Recognition of a FeoA domain protein by a nanobody

The target is a FeoA domain protein from Eubacteriales: MPLLLAETGTSYTIVRICGSEKIKHYLESLGFIAGTAIVVVSKFNDYFLVNVKGSRIGIGREMAKRVIIR

The binder starts as this nanobody (VHH): EVQLVESGGGLVQPGGSLTLSCAASGFISSSDVLAWYRQAPGKKRELVAAIYGDGNAYYMDSVKGRFTISRDNAKNSVYLQMNSLRAEDTAVYYCARTRNSNLDDPSWGQGTLVTVSS

The predicted pose of the binder on its target:
């Protein structure tokens, strides 16, 4: 499912990044790697605060559509 | 608040087709995310398909190429065309609306049963 629709506080696993190679490389450079655990800490309008590999990272709504989780 | 009513569920043979409909009463923004979820007995509810305000769609891997989500903003409706149905598609299907302004508070329908059996 897309990260955009994830339940806050639930742990998911990153499956893949959808979109251009530019988007994929960008998100992977931030630690959004297939097989990695991710938690949405909070959502504010168009902003997603997530925990990935112990780091808190903020991403926008359009990027949250591109991160596919299970 | 919005009320969502699903219809179009039923019994169908493997390889068959169904169209699910979901009509919303109350306000739905064209930017809201509309979605179909399903829950089989003893299983966790799972996202099947979602359609965003810009018309782009997400599909779960097992239904991609077989299912099509669409929306009609003038009718406040979302549809799920289900083709090449399989036994594993048997579930209660739920319509959902997630407001663009509050992604933590989805609205849910009551569900419609789809049974795929010989």
């Amino acid at each position: 499912m897309p990260l955009l629709l994830a339940e806050t506080g639930t742990s998911y696993t990153i499956v893949r990044i959808c979109g251009s190679e530019k988007i994929k490389h960008y998100l992977e450079s931030l630690g959004f790697i297939a097989g990695t655990a991710i938690v949405v800490v909070s959502k504010f309008n168009d902003y997603f605060l997530v925990n990935v590999k112990g780091s808190r990272i903020g991403i926008g709504r359009e990027m949250a559509k591109r991160v596919i989780i299970r | 608040e919005v009320q969502l009513v699903e219809s179009g569920g039923g019994l169908v043979q493997p390889g068959g087709s169904l169209t699910l409909s979901c009509a919303a009463s109350g306000f739905i923004s064209s930017s809201d995310v509309l979605a179909w979820y399903r829950q089989a007995p003893g299983k966790k509810r799972e996202l099947v398909a979602a359609i965003y305000g810009d018309g782009n769609a997400y599909y779960m891997d097992s239904v991609k190429g077989r299912f099509t989500i669409s929306r009609d903003n003038a009718k406040n409706s979302v549809y799920l065309q289900m083709n090449s149905l399989r036994a594993e598609d048997t579930a209660v299907y739920y319509c959902a609306r997630t407001r663009n302004s509050n992604l933590d508070d989805p609205s849910w329908g009551q569900g419609t049963l789809v049974t795929v059996s010989s």

Residues are numbered sequentially along each chain, not by an antibody scheme. Every structure and every statement about binding here comes from prediction rather than measurement.

The site combines a nonpolar stretch at the target's N-terminus (M1, P2, L4 and L5) with neighbouring strands and a helix. In the starting design, binder residues V33, L47, Y52 and Y58 cover this stretch. Around it, the target's basic R16, K43, R61 and K65 meet the binder's D61, D104, N100 and D54, respectively.

Mutant 1. The change is A to V at binder position 50, in CDR2, where alanine grazes target L5. Engineered into the starting design, it is predicted to loosen binding greatly. No reliable bound arrangement emerges, so the cause is uncertain, but a branched side chain may need more room than there is. A50 stays.

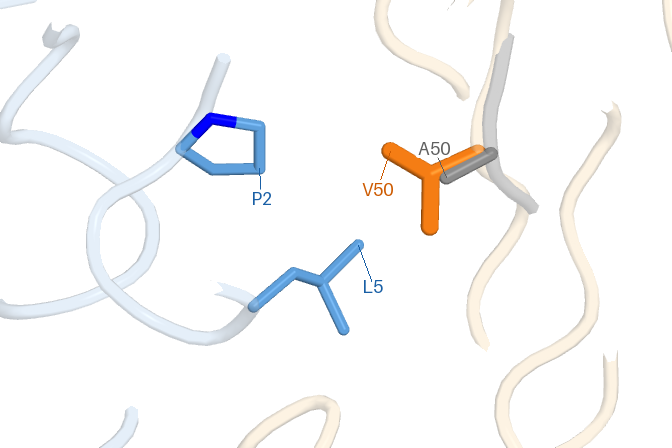
A to V at position 50, overlaid on the earlier pose near target P2 and L5, with the old side chain gray, the new one orange and target residues blue. In every panel, a dashed line is a polar contact in that particular model; the discussion ignores those that don't recur across predictions.

Mutant 2. The change is T to F at position 98, in CDR3, where threonine makes only glancing contact with target L5. In this mutant the modelled interaction is greatly strengthened, making it the best design so far. Phenylalanine rests against L5, and burying these nonpolar surfaces probably outweighs the loss of a hydrogen bond from the backbone of binder L103 to target K43.

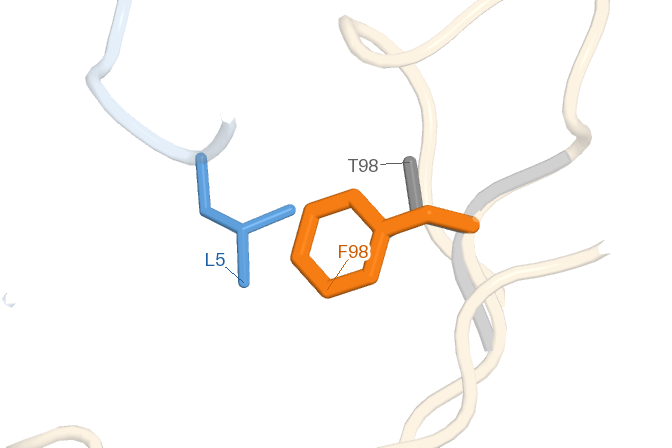
T to F at position 98, beside target L5.

Mutant 3. Binder D104, in CDR3, hydrogen-bonds to target T8 and lies against target K43, forming a salt bridge. For predicted binding, D to P at position 104 is very harmful, and aspartate stays. Proline trades those partners for target L5, A6 and E7. The backbone of binder N100 switches its hydrogen bond from target R61 to K43, and binder V33 loses its packing with L5. Proline probably reshapes the loop as well as removing a polar anchor.

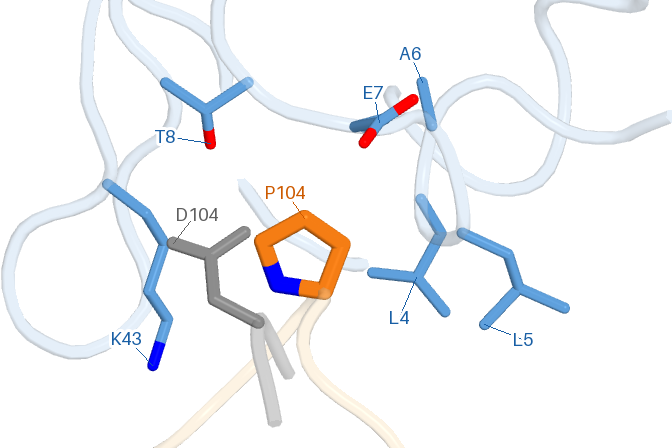
D to P at position 104, with target L4, L5, A6, E7, T8 and K43.

Mutant 4. Binder N100, also in CDR3, hydrogen-bonds to target R61 through both backbone and side chain. With N to P at position 100, the binder is predicted to hold the target about as firmly, and the change is not kept. The backbone bond survives, which suggests that the asparagine side chain's bond adds little.

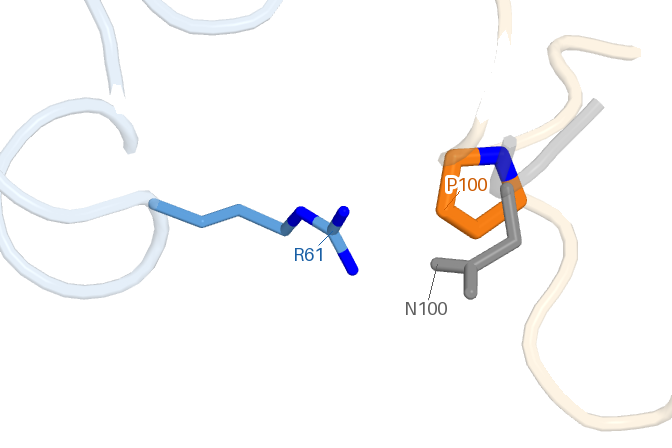
N to P at position 100, beside target R61.

Mutant 5. The change is D to H at position 104, replacing the binder's partner for target T8 and K43. Computed affinity falls, so aspartate remains. Histidine scarcely engages either residue, although the backbone of binder L103 regains its bond to K43. The mostly uncharged ring seems a poor substitute for the carboxylate.

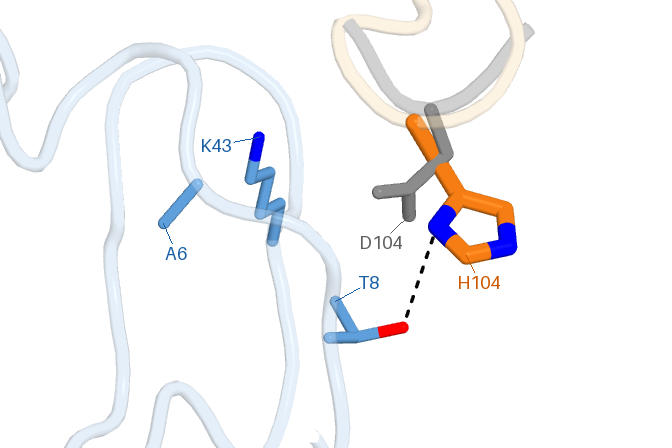
D to H at position 104, with target A6, T8 and K43.

Mutant 6. The change is D to Q at position 104, the same aspartate that links target T8 and K43. Engineered into the best design so far, it roughly preserves predicted binding and is not carried forward. Glutamine lies against T8, and the bond from binder L103 to K43 again returns. Together these may offset the lost polar contacts, so a charge is not indispensable in this setting.

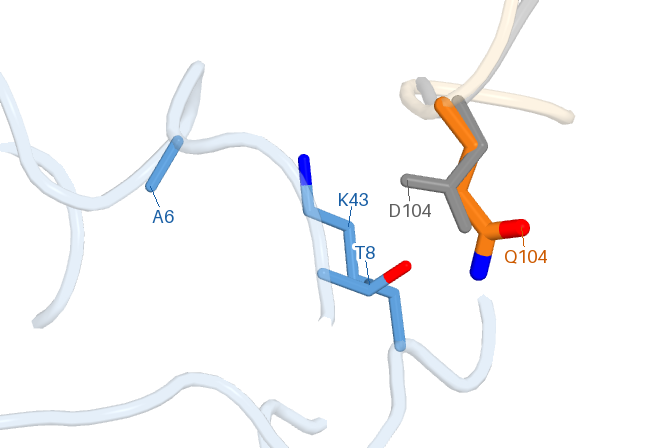
D to Q at position 104, with target A6, T8 and K43.

Mutant 7. The change is V to M at position 33, in CDR1, where valine sits against target L5. In this mutant the computed interaction is greatly weakened, and valine stays. The binder cannot be placed with confidence. One possibility is that the longer methionine crowds L5, which binder L47 and F98 also touch.

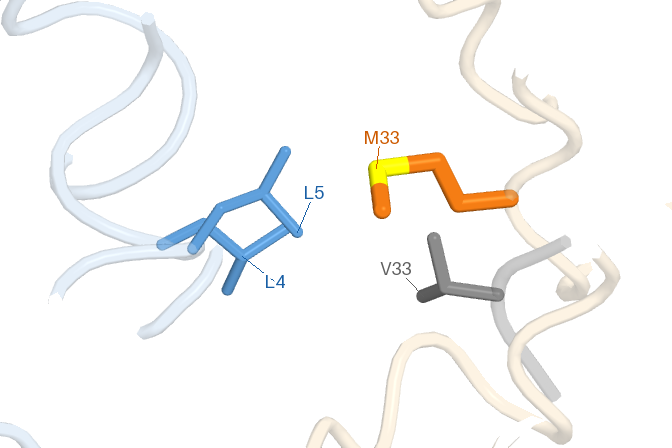
V to M at position 33, near target L4 and L5.

Mutant 8. Binder Y52, in CDR2, leans on target L4 and K65. For modelled binding, Y to L at position 52 is very harmful, so tyrosine is retained. There is no dependable complex to inspect, but leucine plausibly lacks the reach and flat face needed to span both residues.

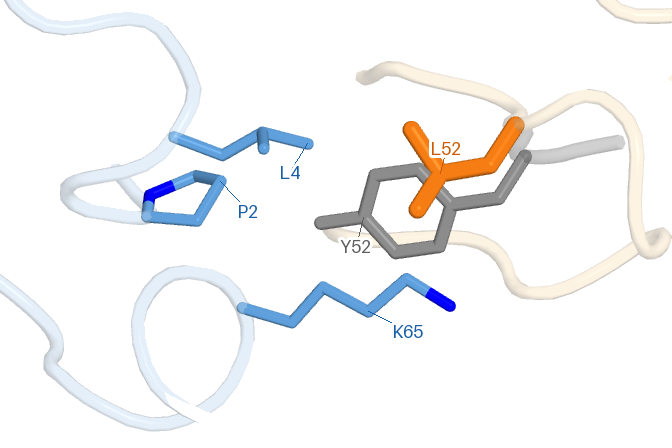
Y to L at position 52, with target P2, L4 and K65.

Mutant 9. Binder Y58, in CDR2, covers target M1, P2 and I68 and hydrogen-bonds to the M1 backbone. With Y to L at position 58, the binder is expected to hold the target far less firmly, and the change is dropped. Its bound position is unresolved. Leucine has neither the ring nor the hydroxyl, and the loss of broad packing is a likely cost.

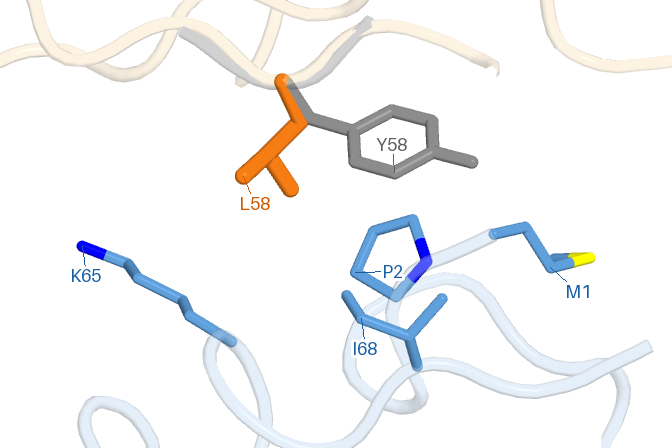
Y to L at position 58, overlaid on the earlier pose with target M1, P2, K65 and I68.

Mutant 10. The change is N to E at position 56, in CDR2, where asparagine has no lasting contact with the target. Predicted affinity rises, and this mutant, carrying E56 and F98, becomes the best design so far. Glutamate forms a salt bridge with R66 on the target's helix. Its charge and extra length probably let it recruit this partner.

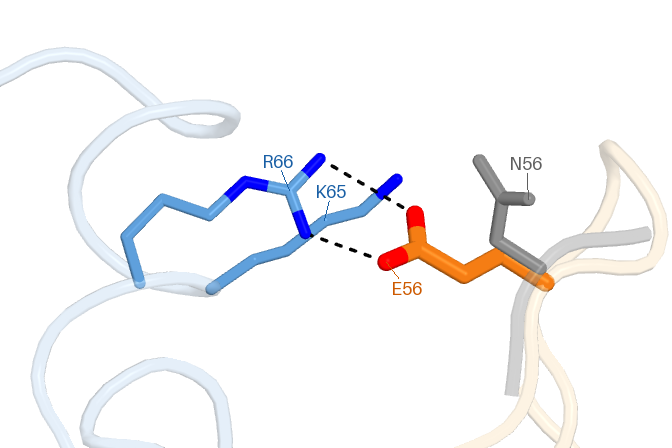
N to E at position 56, near target K65 and R66.

Mutant 11. The change is N to L at position 100, where asparagine bonds to target R61 by side chain and backbone. Engineered into the best design so far, it tightens predicted binding and is kept. Leucine retains the backbone bond and also packs against R61, while binder D104 gains a hydrogen bond to the backbone of target T8. Arginine has a sizeable hydrocarbon stem, and packing against it may be what leucine offers over asparagine and proline.

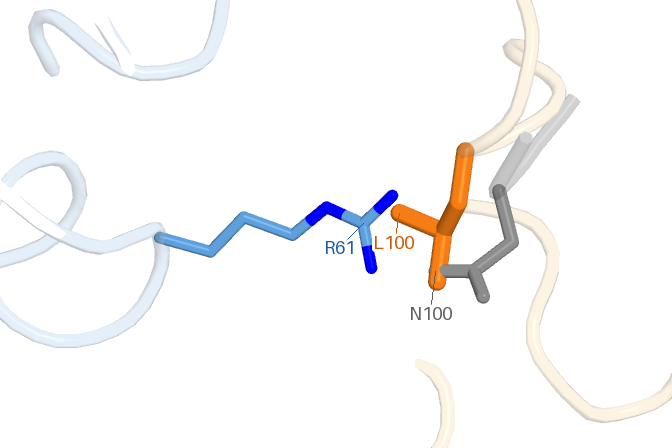
N to L at position 100, beside target R61.

Mutant 12. The change is D to S at position 104, where aspartate now bonds to both backbone and side chain of target T8 while still pairing with target K43. In this mutant the modelled interaction is weakened, and aspartate stays. Serine only brushes these residues, probably because it is too short to engage them well.

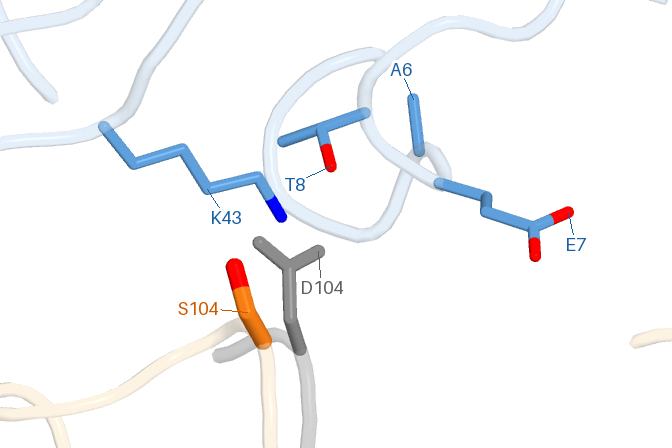
D to S at position 104, with target A6, E7, T8 and K43.

Mutant 13. The change is again D to Q at position 104, facing target T8 and K43, now in a binder with E56 and L100. For predicted binding it is harmful, and it is not kept. Glutamine packs against both residues and bonds to the K43 backbone. Binder E56 gains a salt bridge to target K65, and binder D54 is no longer near the like charge of target E62. These favorable-looking shifts do not explain the decline. Aspartate may have become harder to replace since gaining its bond to the T8 backbone.

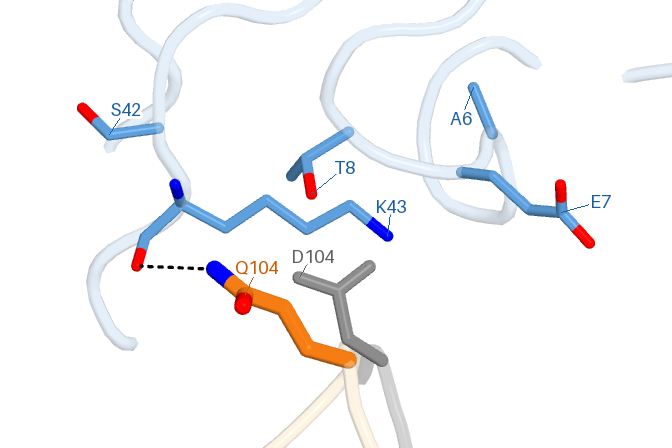
D to Q at position 104, with target A6, E7, T8, S42 and K43.

Mutant 14. Binder E56 pairs with target R66 while lying near the acidic target E62. With E to R at position 56, the binder is predicted to hold the target far less firmly, so glutamate remains. No trustworthy arrangement is found. Repulsion from target K65 and R66, along with the lost salt bridge, likely outweighs any attraction to E62.

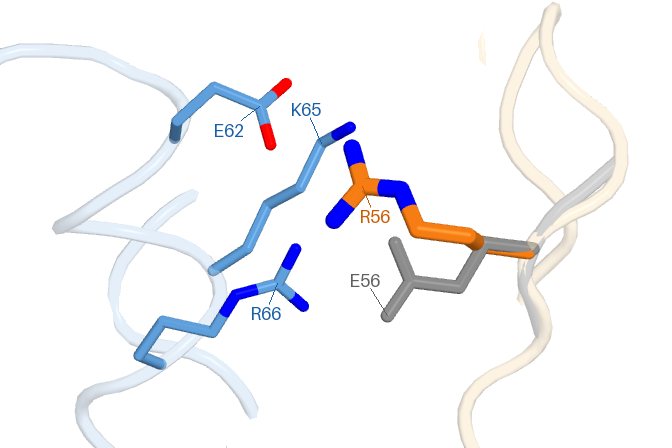
E to R at position 56, overlaid on the earlier pose with target E62, K65 and R66.

Mutant 15. The change is Y to W at position 58, where tyrosine touches target M1, P2 and I68 and bonds to the M1 backbone. Computed affinity holds about steady, and tyrosine is kept. Tryptophan covers M1 and P2 without the hydrogen bond or the I68 contact, and binder D54 loses its salt bridge to target K65. Set beside the leucine mutant, this suggests that a broad aromatic surface matters more here than the hydroxyl.

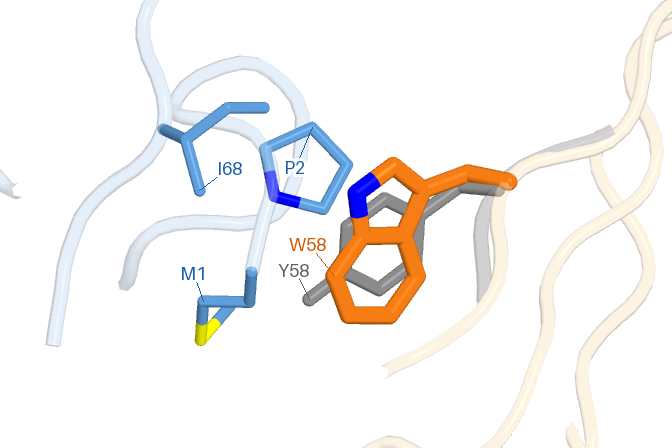
Y to W at position 58, with target M1, P2 and I68.

Mutant 16. The change is Y to W at position 52, where tyrosine spans target L4 and K65. Engineered into the best design so far, it loosens predicted binding and is dropped. Tryptophan keeps those contacts and adds target P2 and L5, but binder L47 loses its packing with P2. The larger ring may disturb the fit of its neighbours.

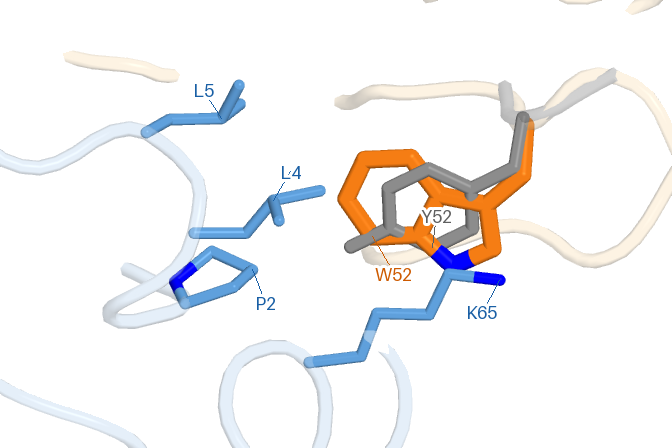
Y to W at position 52, with target P2, L4, L5 and K65.

The best design overall is mutant 11, predicted to bind far better than the start. It combines N to E at position 56, T to F at position 98 and N to L at position 100.

Its sequence is: EVQLVESGGGLVQPGGSLTLSCAASGFISSSDVLAWYRQAPGKKRELVAAIYGDGEAYYMDSVKGRFTISRDNAKNSVYLQMNSLRAEDTAVYYCARFRLSNLDDPSWGQGTLVTVSS

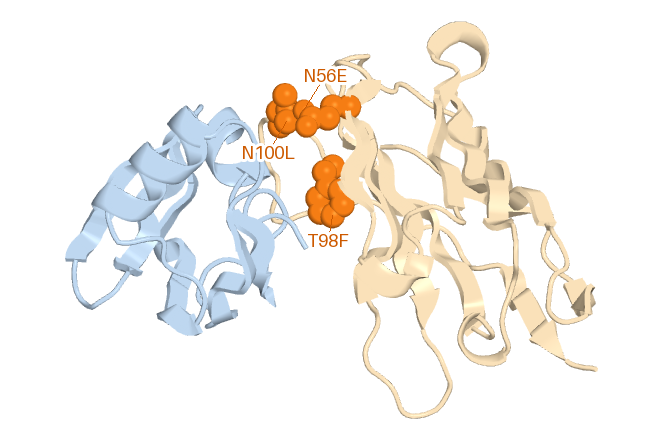
The whole final complex, with the target pale blue, the binder pale orange and the side chains that differ from the start as orange spheres.

The predictions favor a close nonpolar fit around the target's N-terminus. Binder V33, L47 and F98 surround target L5, with a small alanine at position 50. Aromatic rings complete the cover: tyrosine at 52 against target L4 and K65, and tyrosine or tryptophan at 58 against target M1 and P2.

Around this core, the favored design sets acidic side chains against basic ones, pairing binder E56 with target R66 and binder D104 with target K43, where it also bonds to target T8. Binder D54 and D61 form similar salt bridges, though their worth is untested. At position 100, the predictions prefer a leucine that packs against target R61 while keeping the backbone bond.

They argue against methionine at 33, valine at 50, leucine at 52 or 58, tryptophan at 52 and arginine at 56. At 104, proline is especially costly to predicted binding, histidine and serine also fall short, and glutamine matches aspartate only in the earlier design without E56 and L100.